# Mutating a minibinder against a GreA/GreB domain

The target is a transcription elongation factor GreA/GreB C-terminal domain-containing protein from Spirochaetaceae.

Target sequence: MTTTKNIHLSPTDHQKLSGILKSMKAKGNLKALHLKTLMAELSEAVIVPEGHIPENIVGMGSTVEYFNPLSKTTEKARLVFPVEADAEKRNISVLAPLGAALIGESAGTKVQCQAPDTTWVVEIISVTHQAEN

Starting binder: SKEFLLSLVNEELLKKIVRIIKASFESIGKKANITEKDIKLVKINDDENYIKFEFIFEGKIYTAYVFVYEDPDKDKLILIFFLQQSPKKVKKQ

Here is the predicted structure of the unmutated complex.
């Protein structure tokens, strides 16, 4: 099923993410399902001015608190672009399966994460937008 | 290619994976006493450009993925790490 979500991005972030995905596609690196889904969602993204992402919607730079039903734990991560990713600091890339699943989703929803050989569902508990990354 | 992806599997990558595992468990209040030797390479997928590792902790199987892509504008290799608990069960022999 190709249900897409409305990702909200600033003009700068939209251009940056679009450029990354197009470059990956041109190099044959856009074959994972979560990345194909992300690219499709980005084509329908809503462009908003900086600071106008709805409070409860995950955007670039958001800190997301979510429940992981496999581990039965509440976890927290900050969503970032690939060059800023640092899994040791819980800064996850939007290109990782979890990051691609979270962007554009609302707090309080259950989100399907598409890992290569398995699929699981996380529940978004809260979203915090930070001015600093 | 699988050869290129396999060439990335070295001691430095495994040390990085261990650090990520330890940080992930620390964030939920657990101390993971594992080393590089506990992490098993289980799959290389050159079509989707990832390397899949597994390890066992507290009787549960976990998966670590390393996604690899090139940034042609920067002539750099970018590695994206992703750790999750596997729904698979440890089998007793």
């Amino acid at each position: 099923m190709t249900t897409t979500k409305n990702i909200h991005l600033s003009p700068t972030d939209h251009q940056k993410l679009s450029g990354i995905l197009k470059s990956m596609k041109a190099k044959g690196n856009l074959k994972a399902l979560h990345l194909k889904t992300l690219m499709a969602e980005l084509s329908e993204a809503v462009i908003v001015p900086e600071g106008h992402i709805p409070e409860n919607i995950v955007g670039m730079g958001s800190t997301v608190e979510y429940f992981n039903p496999l581990s039965k734990t509440t976890e927290k991560a900050r969503l970032v672009f690939p060059v800023e990713a640092d899994a040791e600091k819980r800064n996850i890339s939007v290109l990782a399966p979890l990051g691609a699943a979270l962007i554009g989703e609302s707090a309080g929803t259950k989100v399907q994460c598409q890992a290569p050989d398995t699929t699981w569902v996380v529940e978004i508990i809260s979203v915090t937008h930070q001015a600093e990354n | 290619s699988k050869e290129f992806l396999l060439s990335l599997v070295n001691e430095e990558l495994l040390k990085k994976i261990v650090r990520i595992i330890k940080a992930s468990f620390e964030s939920i209040g657990k101390k993971a006493n594992i080393t590089e030797k506990d992490i098993k390479l289980v799959k290389i997928n050159d079509d989707e450009n990832y390397i899949k590792f597994e390890f066992i902790f507290e009787g549960k199987i976990y998966t670590a993925y390393v996604f690899v892509y090139e940034d042609p504008d920067k002539d750099k290799l970018i590695l994206i790490f992703f750790l999750q608990q596997s729904p698979k069960k440890v089998k007793k022999q």

All structures and binding changes here are computed predictions, not experimental observations.

## Round 1

Problem: In the binder's third strand, F67 rests against target H34, P97 and P116, while E70 has no lasting contact. Predict the consequence of F67P + E70R for target engagement.

Solution: Probably far weaker engagement, so the starting design remains the parent. The variant cannot be placed reliably. Proline removes the aromatic ring and may distort the strand, though R70 could share the blame.

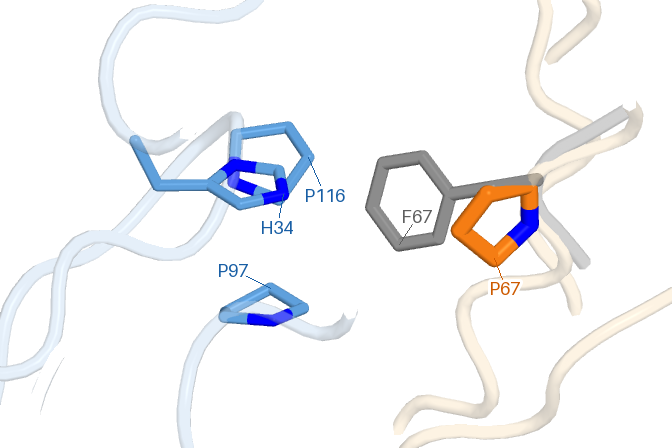
F67P overlaid on the parent's pose near H34, P97 and P116, with the old side chain gray, the new one orange and target residues blue. Dashes in these pictures mark polar contacts in a single prediction; the text goes by what most predictions agree on, which may be fewer bonds.

## Round 2

Problem: Binder F57, in strand 2, has no stable target contact; F82, in strand 4, touches target P97, L98 and W120. What is the net effect of F57I + F82Q on binding?

Solution: A predicted gain, and this becomes the parent. Q82 keeps P97 and hydrogen-bonds to the target's L98 backbone. Since I57 makes no lasting contact, that bond is the likelier cause, although neither mutation is tested alone.

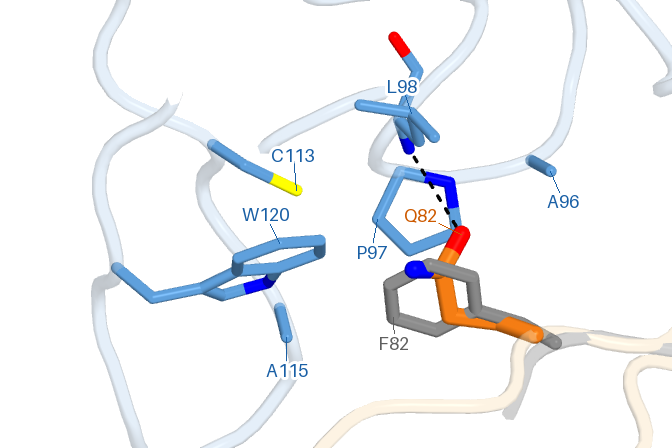
F82Q beside target P97, L98 and W120.

## Round 3

Problem: In binder strand 4, I80 sits against target S93, L95 and A96, while Q82 touches P97 and bonds to the L98 backbone. Keep, cut or indifferent on I80K + Q82E?

Solution: Cut; predicted binding worsens sharply, with no dependable pose. Both mutations bring charge to a largely nonpolar patch, and glutamate lacks glutamine's ability to donate a side-chain hydrogen bond.

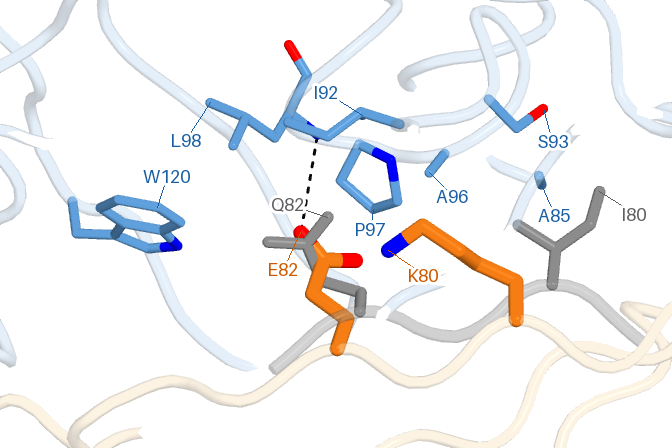
I80K + Q82E near target S93, A96, P97 and L98.

## Round 4

Problem: Binder Y65, in strand 3, touches target A115 and P116 and bonds to the latter's backbone. Q85, in strand 4, meets target L70 and S71. Does Y65W + Q85W outperform the parent?

Solution: No, predicted binding is on par, and the parent stays. W65 gives up the bond but also reaches target D117; W85 bonds to target E75. Losses elsewhere, including binder K43's salt bridge to D117, may offset the gains.

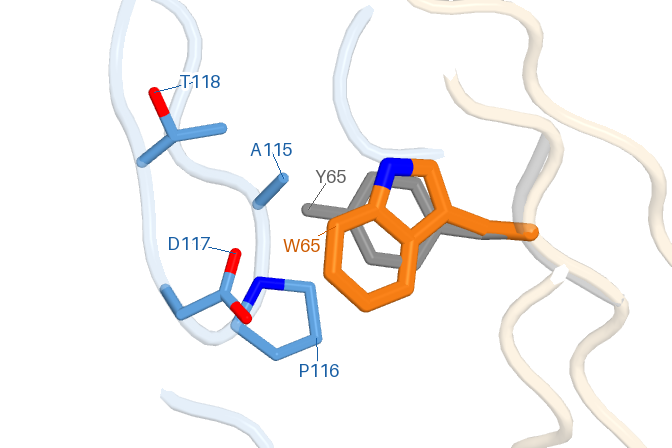
Y65W beside target A115, P116 and D117.

## Round 5

Problem: Binder I20, in helix 2, touches target A87, and F67 covers target H34, P97 and P116. With I20V + F67V, does binding go down?

Solution: Yes, it is predicted to drop steeply, so both are discarded. V20 still reaches A87, but V67 loses all three partners, and contacts with target N29 and K31 also go. Valine seems too short to replace the ring.

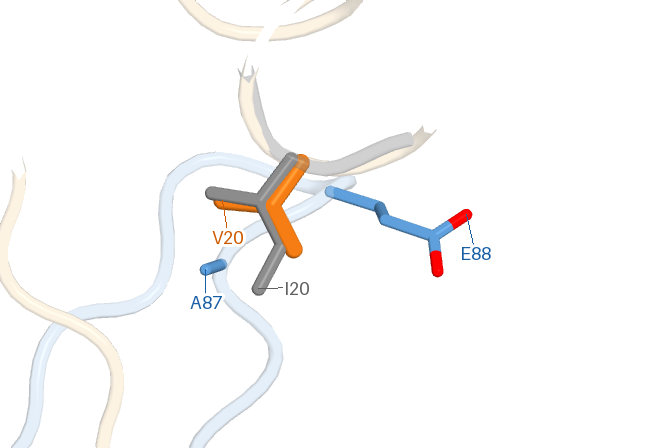
I20V near target A87 and E88.

## Round 6

Problem: Binder Q84, in strand 4, touches and bonds to target W120; loop residue P87 grazes target L70 and T118. Predict the consequence of Q84Y + P87K.

Solution: Probably stronger engagement, giving a new parent. Y84 lies against T118 and W120 and bonds to T118, while K87 bonds to the target's T119 backbone. Either could improve the hold on this strand.

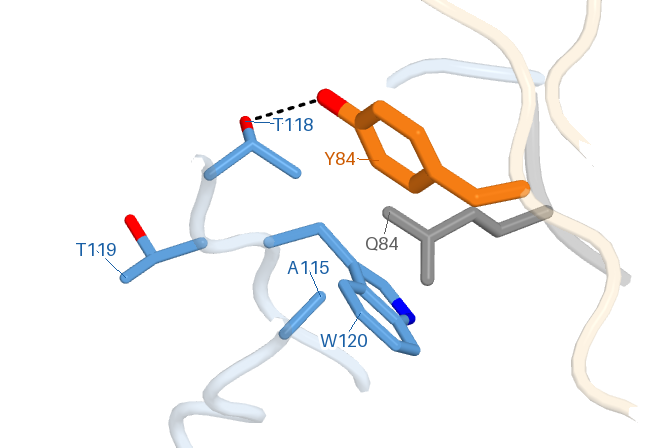
Q84Y beside target T118, T119 and W120.

## Round 7

Problem: Neither binder S24, in helix 2, nor K92, in the terminal loop, contacts the target consistently. What is the net effect of S24T + K92N?

Solution: No predicted net effect, so the parent stands. T24 only brushes target R90, and N92 finds no partner. Both positions appear peripheral.

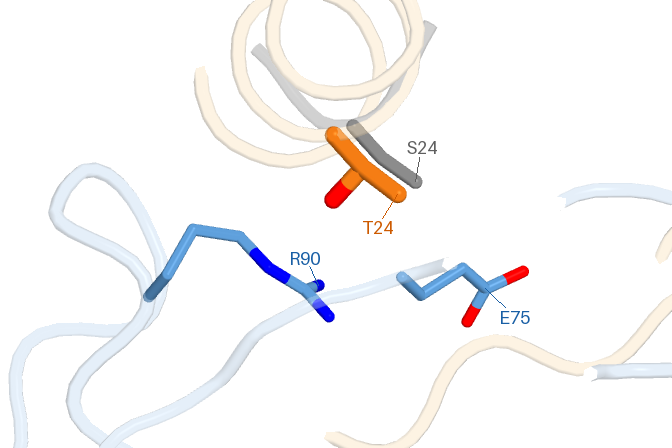
S24T near target E75 and R90.

## Round 8

Problem: Binder E70 now forms a salt bridge with target K27, and P72, in the following loop, touches target S23. What is your call on E70D + P72E?

Solution: Indifferent; predicted binding is flat, and neither is kept. Both acids merely skim K27, while binder Q85 regains contact with target L70. The original bridge seems dispensable.

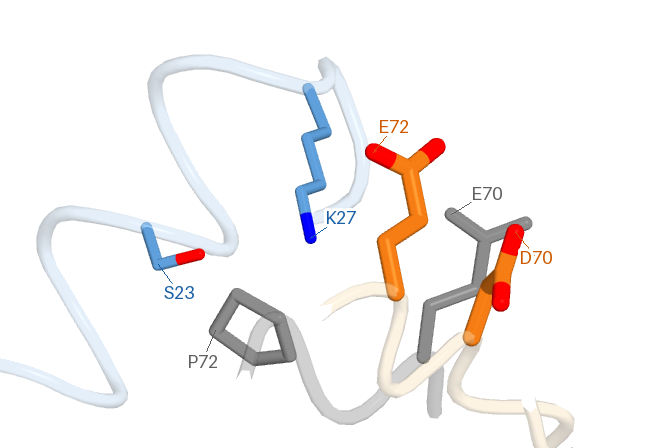
E70D + P72E near target S23 and K27.

## Round 9

Problem: Binder Q82 touches target P97 and W120 and bonds to the L98 backbone. Y84 meets target T118 and W120, bonding to T118. Does Q82F + Y84F beat the parent?

Solution: No, it is predicted to underperform badly and is dropped. F82 touches P97, L98 and W120, but F84 retains only T118, and both hydrogen bonds vanish. Together with round 2, this suggests that a ring at 82 cannot make up for the backbone bond.

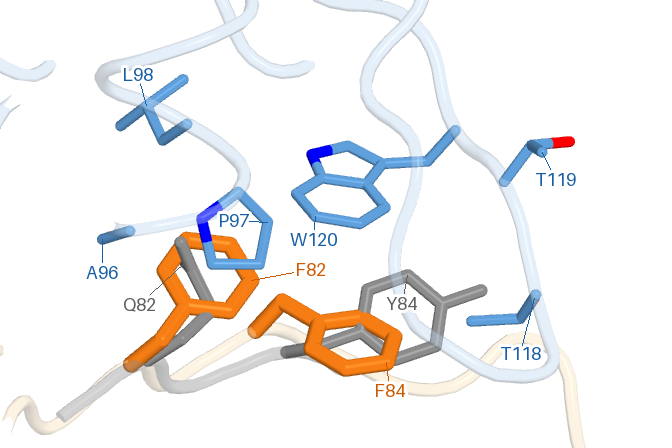
Q82F + Y84F beside target P97, L98, T118 and W120.

## Round 10

Problem: Binder loop residue E48 touches target K31 and A32; F67 still meets target H34, P97 and P116. If E48L + F67I is introduced, does binding go down?

Solution: Yes, it falls in the prediction, and the parent is retained. L48 keeps only K31, I67 keeps only P97, and binder Y84 loses its bond to target T118. Hydrophobicity alone is apparently insufficient at 67.

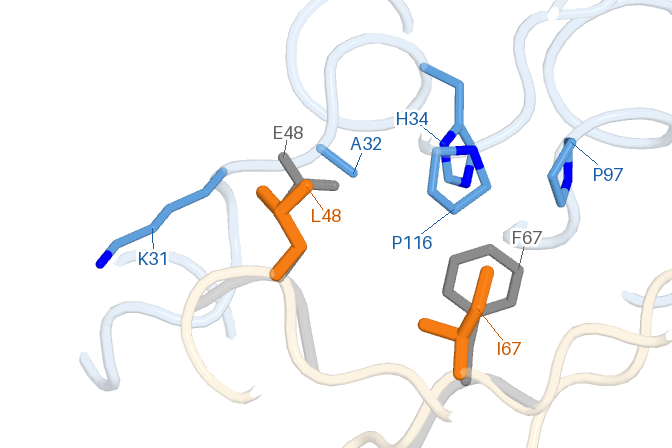
E48L + F67I near target K31, A32, H34, P97 and P116.

## Round 11

Problem: Binder Y50, in strand 2, leans on target P116, and E70 pairs with target K27. Predict how Y50D + E70K affects engagement.

Solution: Probably much weaker engagement, with no credible pose; neither is kept. D50 removes a ring from P116, and K70 may repel K27. Their contributions cannot be separated.

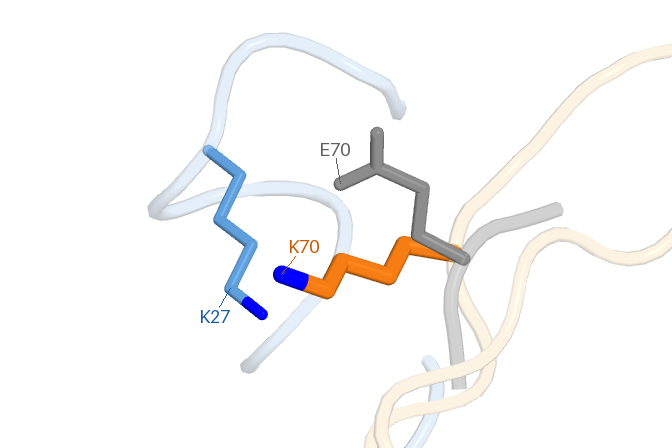
E70K near target K27.

## Round 12

Problem: Binder I28, in helix 2, touches target T73 and E75; I78, in strand 4, touches target P82. What is the net effect of I28K + I78L?

Solution: Essentially none is predicted, leaving the parent unchanged. Both retain their partners, and K28 adds a salt bridge to E75. Water may compete with this pairing, limiting its value.

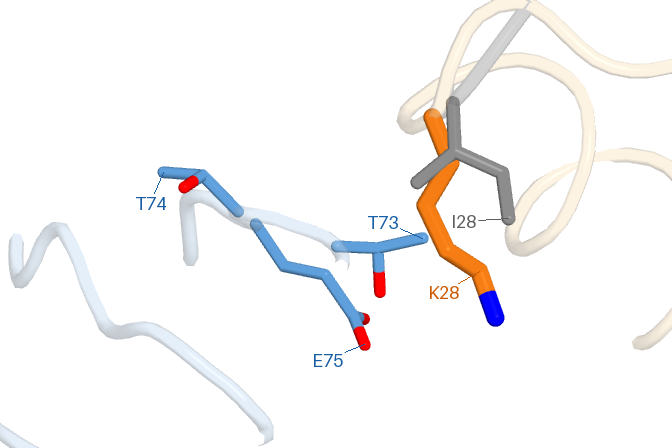
I28K beside target T73 and E75.

## Round 13

Problem: Binder loop residue D47 pairs with target K31, and E70 with target K27. P72 touches target S23, while Y84 bonds to target T118 and meets W120. Keep, cut or indifferent on D47K + E70D + P72D + Y84I?

Solution: Keep; predicted binding improves, making this the parent. D72 takes over the K27 bridge, K47 and D70 make only glancing contacts, and I84 rests on W120. No single mutation can be credited, but the T118 bond evidently is not essential.

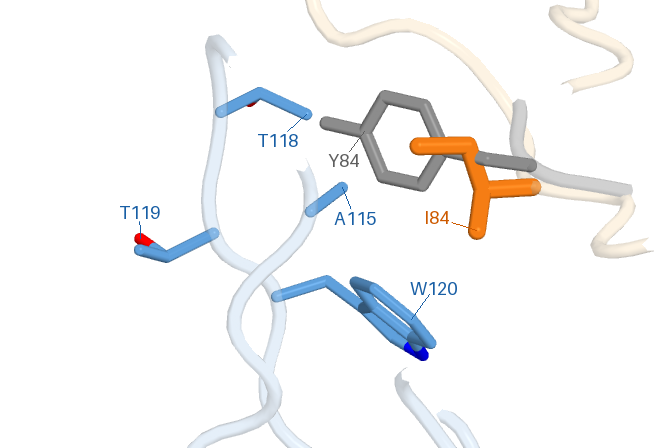
Y84I near target T118 and W120.

## Round 14

Problem: Binder Q82 touches target P97 and W120 and bonds to the L98 backbone; K87 bonds to the target's T119 backbone. Does Q82T + K87D outperform the parent?

Solution: No, predicted binding is far poorer, and the pair is rejected. T82 retains only P97, and D87 touches target L70 instead. Both shorter side chains lose their backbone bonds, a plausible cause.

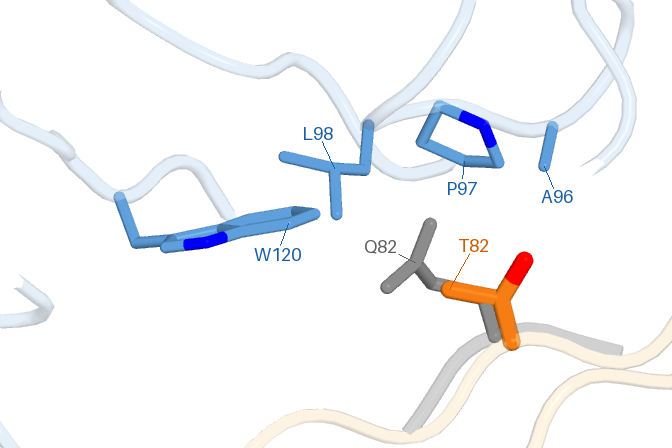
Q82T near target P97, L98 and W120.

## Round 15

Problem: Binder K16 and R19, in helix 2, both form salt bridges with target E88. Does K16R + R19K lower binding?

Solution: No, it is predicted to hold steady, and the parent stays. R16 loses contact and K19 only grazes E88. New contacts elsewhere, such as binder A23 with target A87, may compensate.

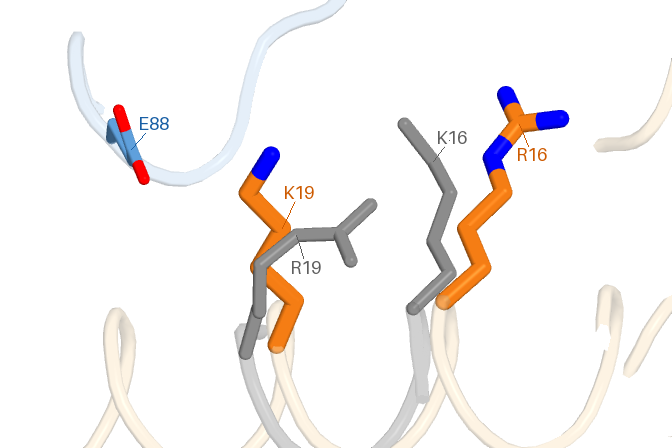
K16R + R19K near target E88.

## Round 16

Problem: Binder E48 touches target K31, while Q82 meets target P97 and W120 and bonds to the L98 backbone. Predict the consequence of E48V + Q82H.

Solution: Probably far weaker engagement, so neither is adopted. V48 shifts to target A32, and H82 touches P97, L98 and W120 without the bond. That missing bond again looks suspect, though removing the acid near K31 may contribute.

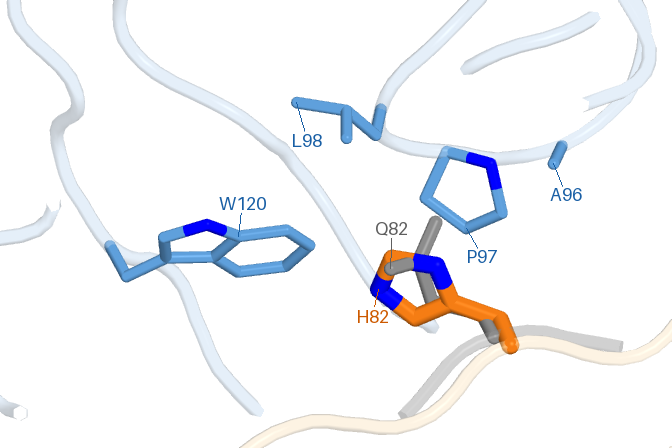
Q82H beside target P97, L98 and W120.

## Round 17

Problem: Binder I20 touches target A87; Y65 lies against target A115 and P116 and bonds to D117. What is the net effect of I20M + Y65E?

Solution: A large predicted loss, with no trustworthy pose, so the parent remains. E65 removes a ring and brings negative charge near D117, a likely penalty, although M20 is not cleared.

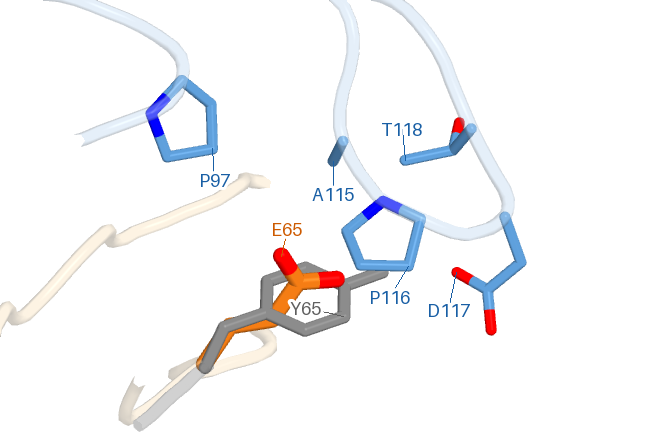
Y65E overlaid on the parent's pose near target A115, P116 and D117.

## Round 18

Problem: Binder K47 brushes target K31, and D70 lightly contacts target K27 and N29. What is your call on K47D + D70L?

Solution: Indifferent; modelled binding is level, and the parent is kept. D47 restores the K31 salt bridge, while L70 skims the same partners as before. Neither position seems decisive here, unless the effects cancel.

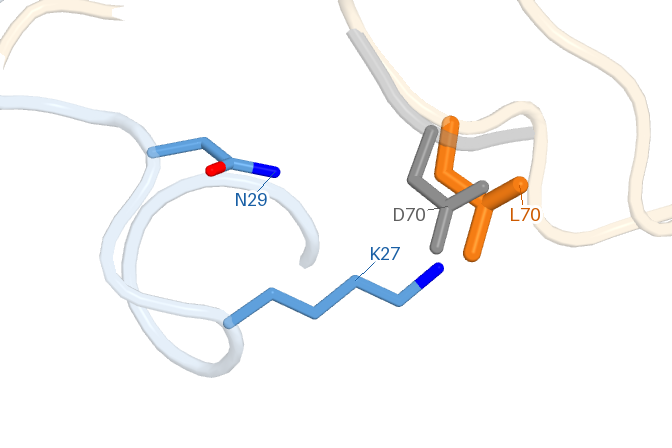
D70L near target K27 and N29.

## Round 19

Problem: Binder K47 grazes target K31; Y65 touches target A115 and P116 and bonds to D117. Does K47R + Y65F outperform the parent?

Solution: No, the two are predicted to be comparable, so the parent stands. R47 lies near the like charges of target K31 and K36, and F65 keeps A115 and P116 without the bond. As with W65, the ring appears to matter more than the hydroxyl.

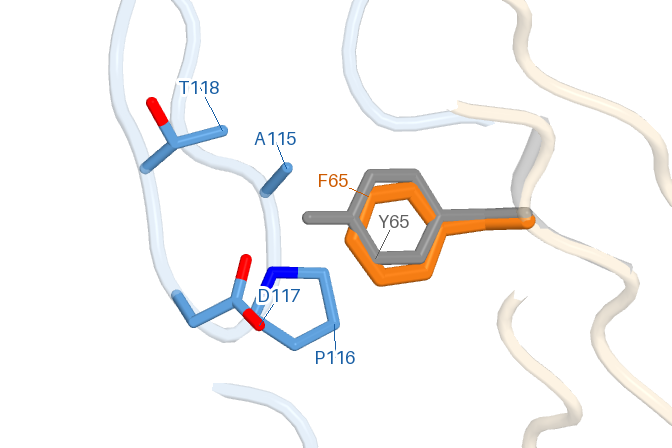
Y65F beside target A115, P116 and D117.

## What the predictions favor

The best design comes from round 13 and carries D47K + F57I + E70D + P72D + F82Q + Q84I + P87K relative to the start. Its modelled interface is confident, and it is predicted to bind far better than the starting binder.

Final binder: SKEFLLSLVNEELLKKIVRIIKASFESIGKKANITEKDIKLVKINDKENYIKFEFIIEGKIYTAYVFVYDDDDKDKLILIFQLIQSKKKVKKQ

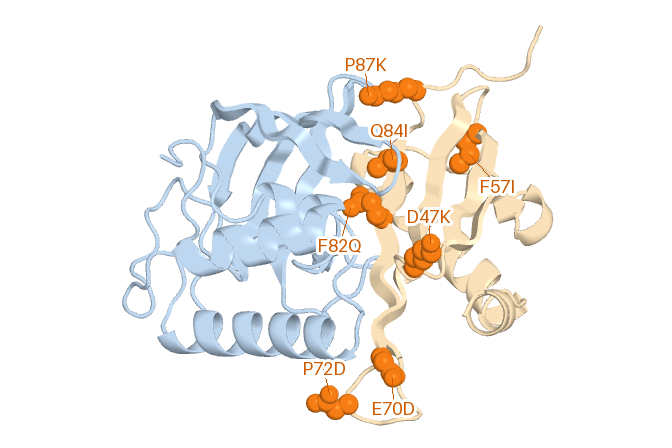
The final complex, with the target pale blue, the binder pale orange and side chains that differ from the start as orange spheres.

The predictions favor a binder whose strands cover the target's nonpolar surface around P97 and P116. That means phenylalanine at 67, an aromatic ring at 65, and retention of Y50 and I80. At 82 they favor glutamine, which reaches the target's L98 backbone. Tyrosine or isoleucine at 84 can cover target W120, and lysine at 87 bonds to the T119 backbone. These preferences are inferred from combined mutations.

Around the edge, binder D72 pairs with target K27, and binder K16 and R19 with target E88, but adding or removing a peripheral salt bridge often leaves predicted binding unchanged. The changes to avoid are those seen in the poorer variants: smaller side chains at 67, replacement of Q82, charge at 50, 65 or 80, and possibly a positive residue at 70, an aliphatic one at 48 or an acid at 87.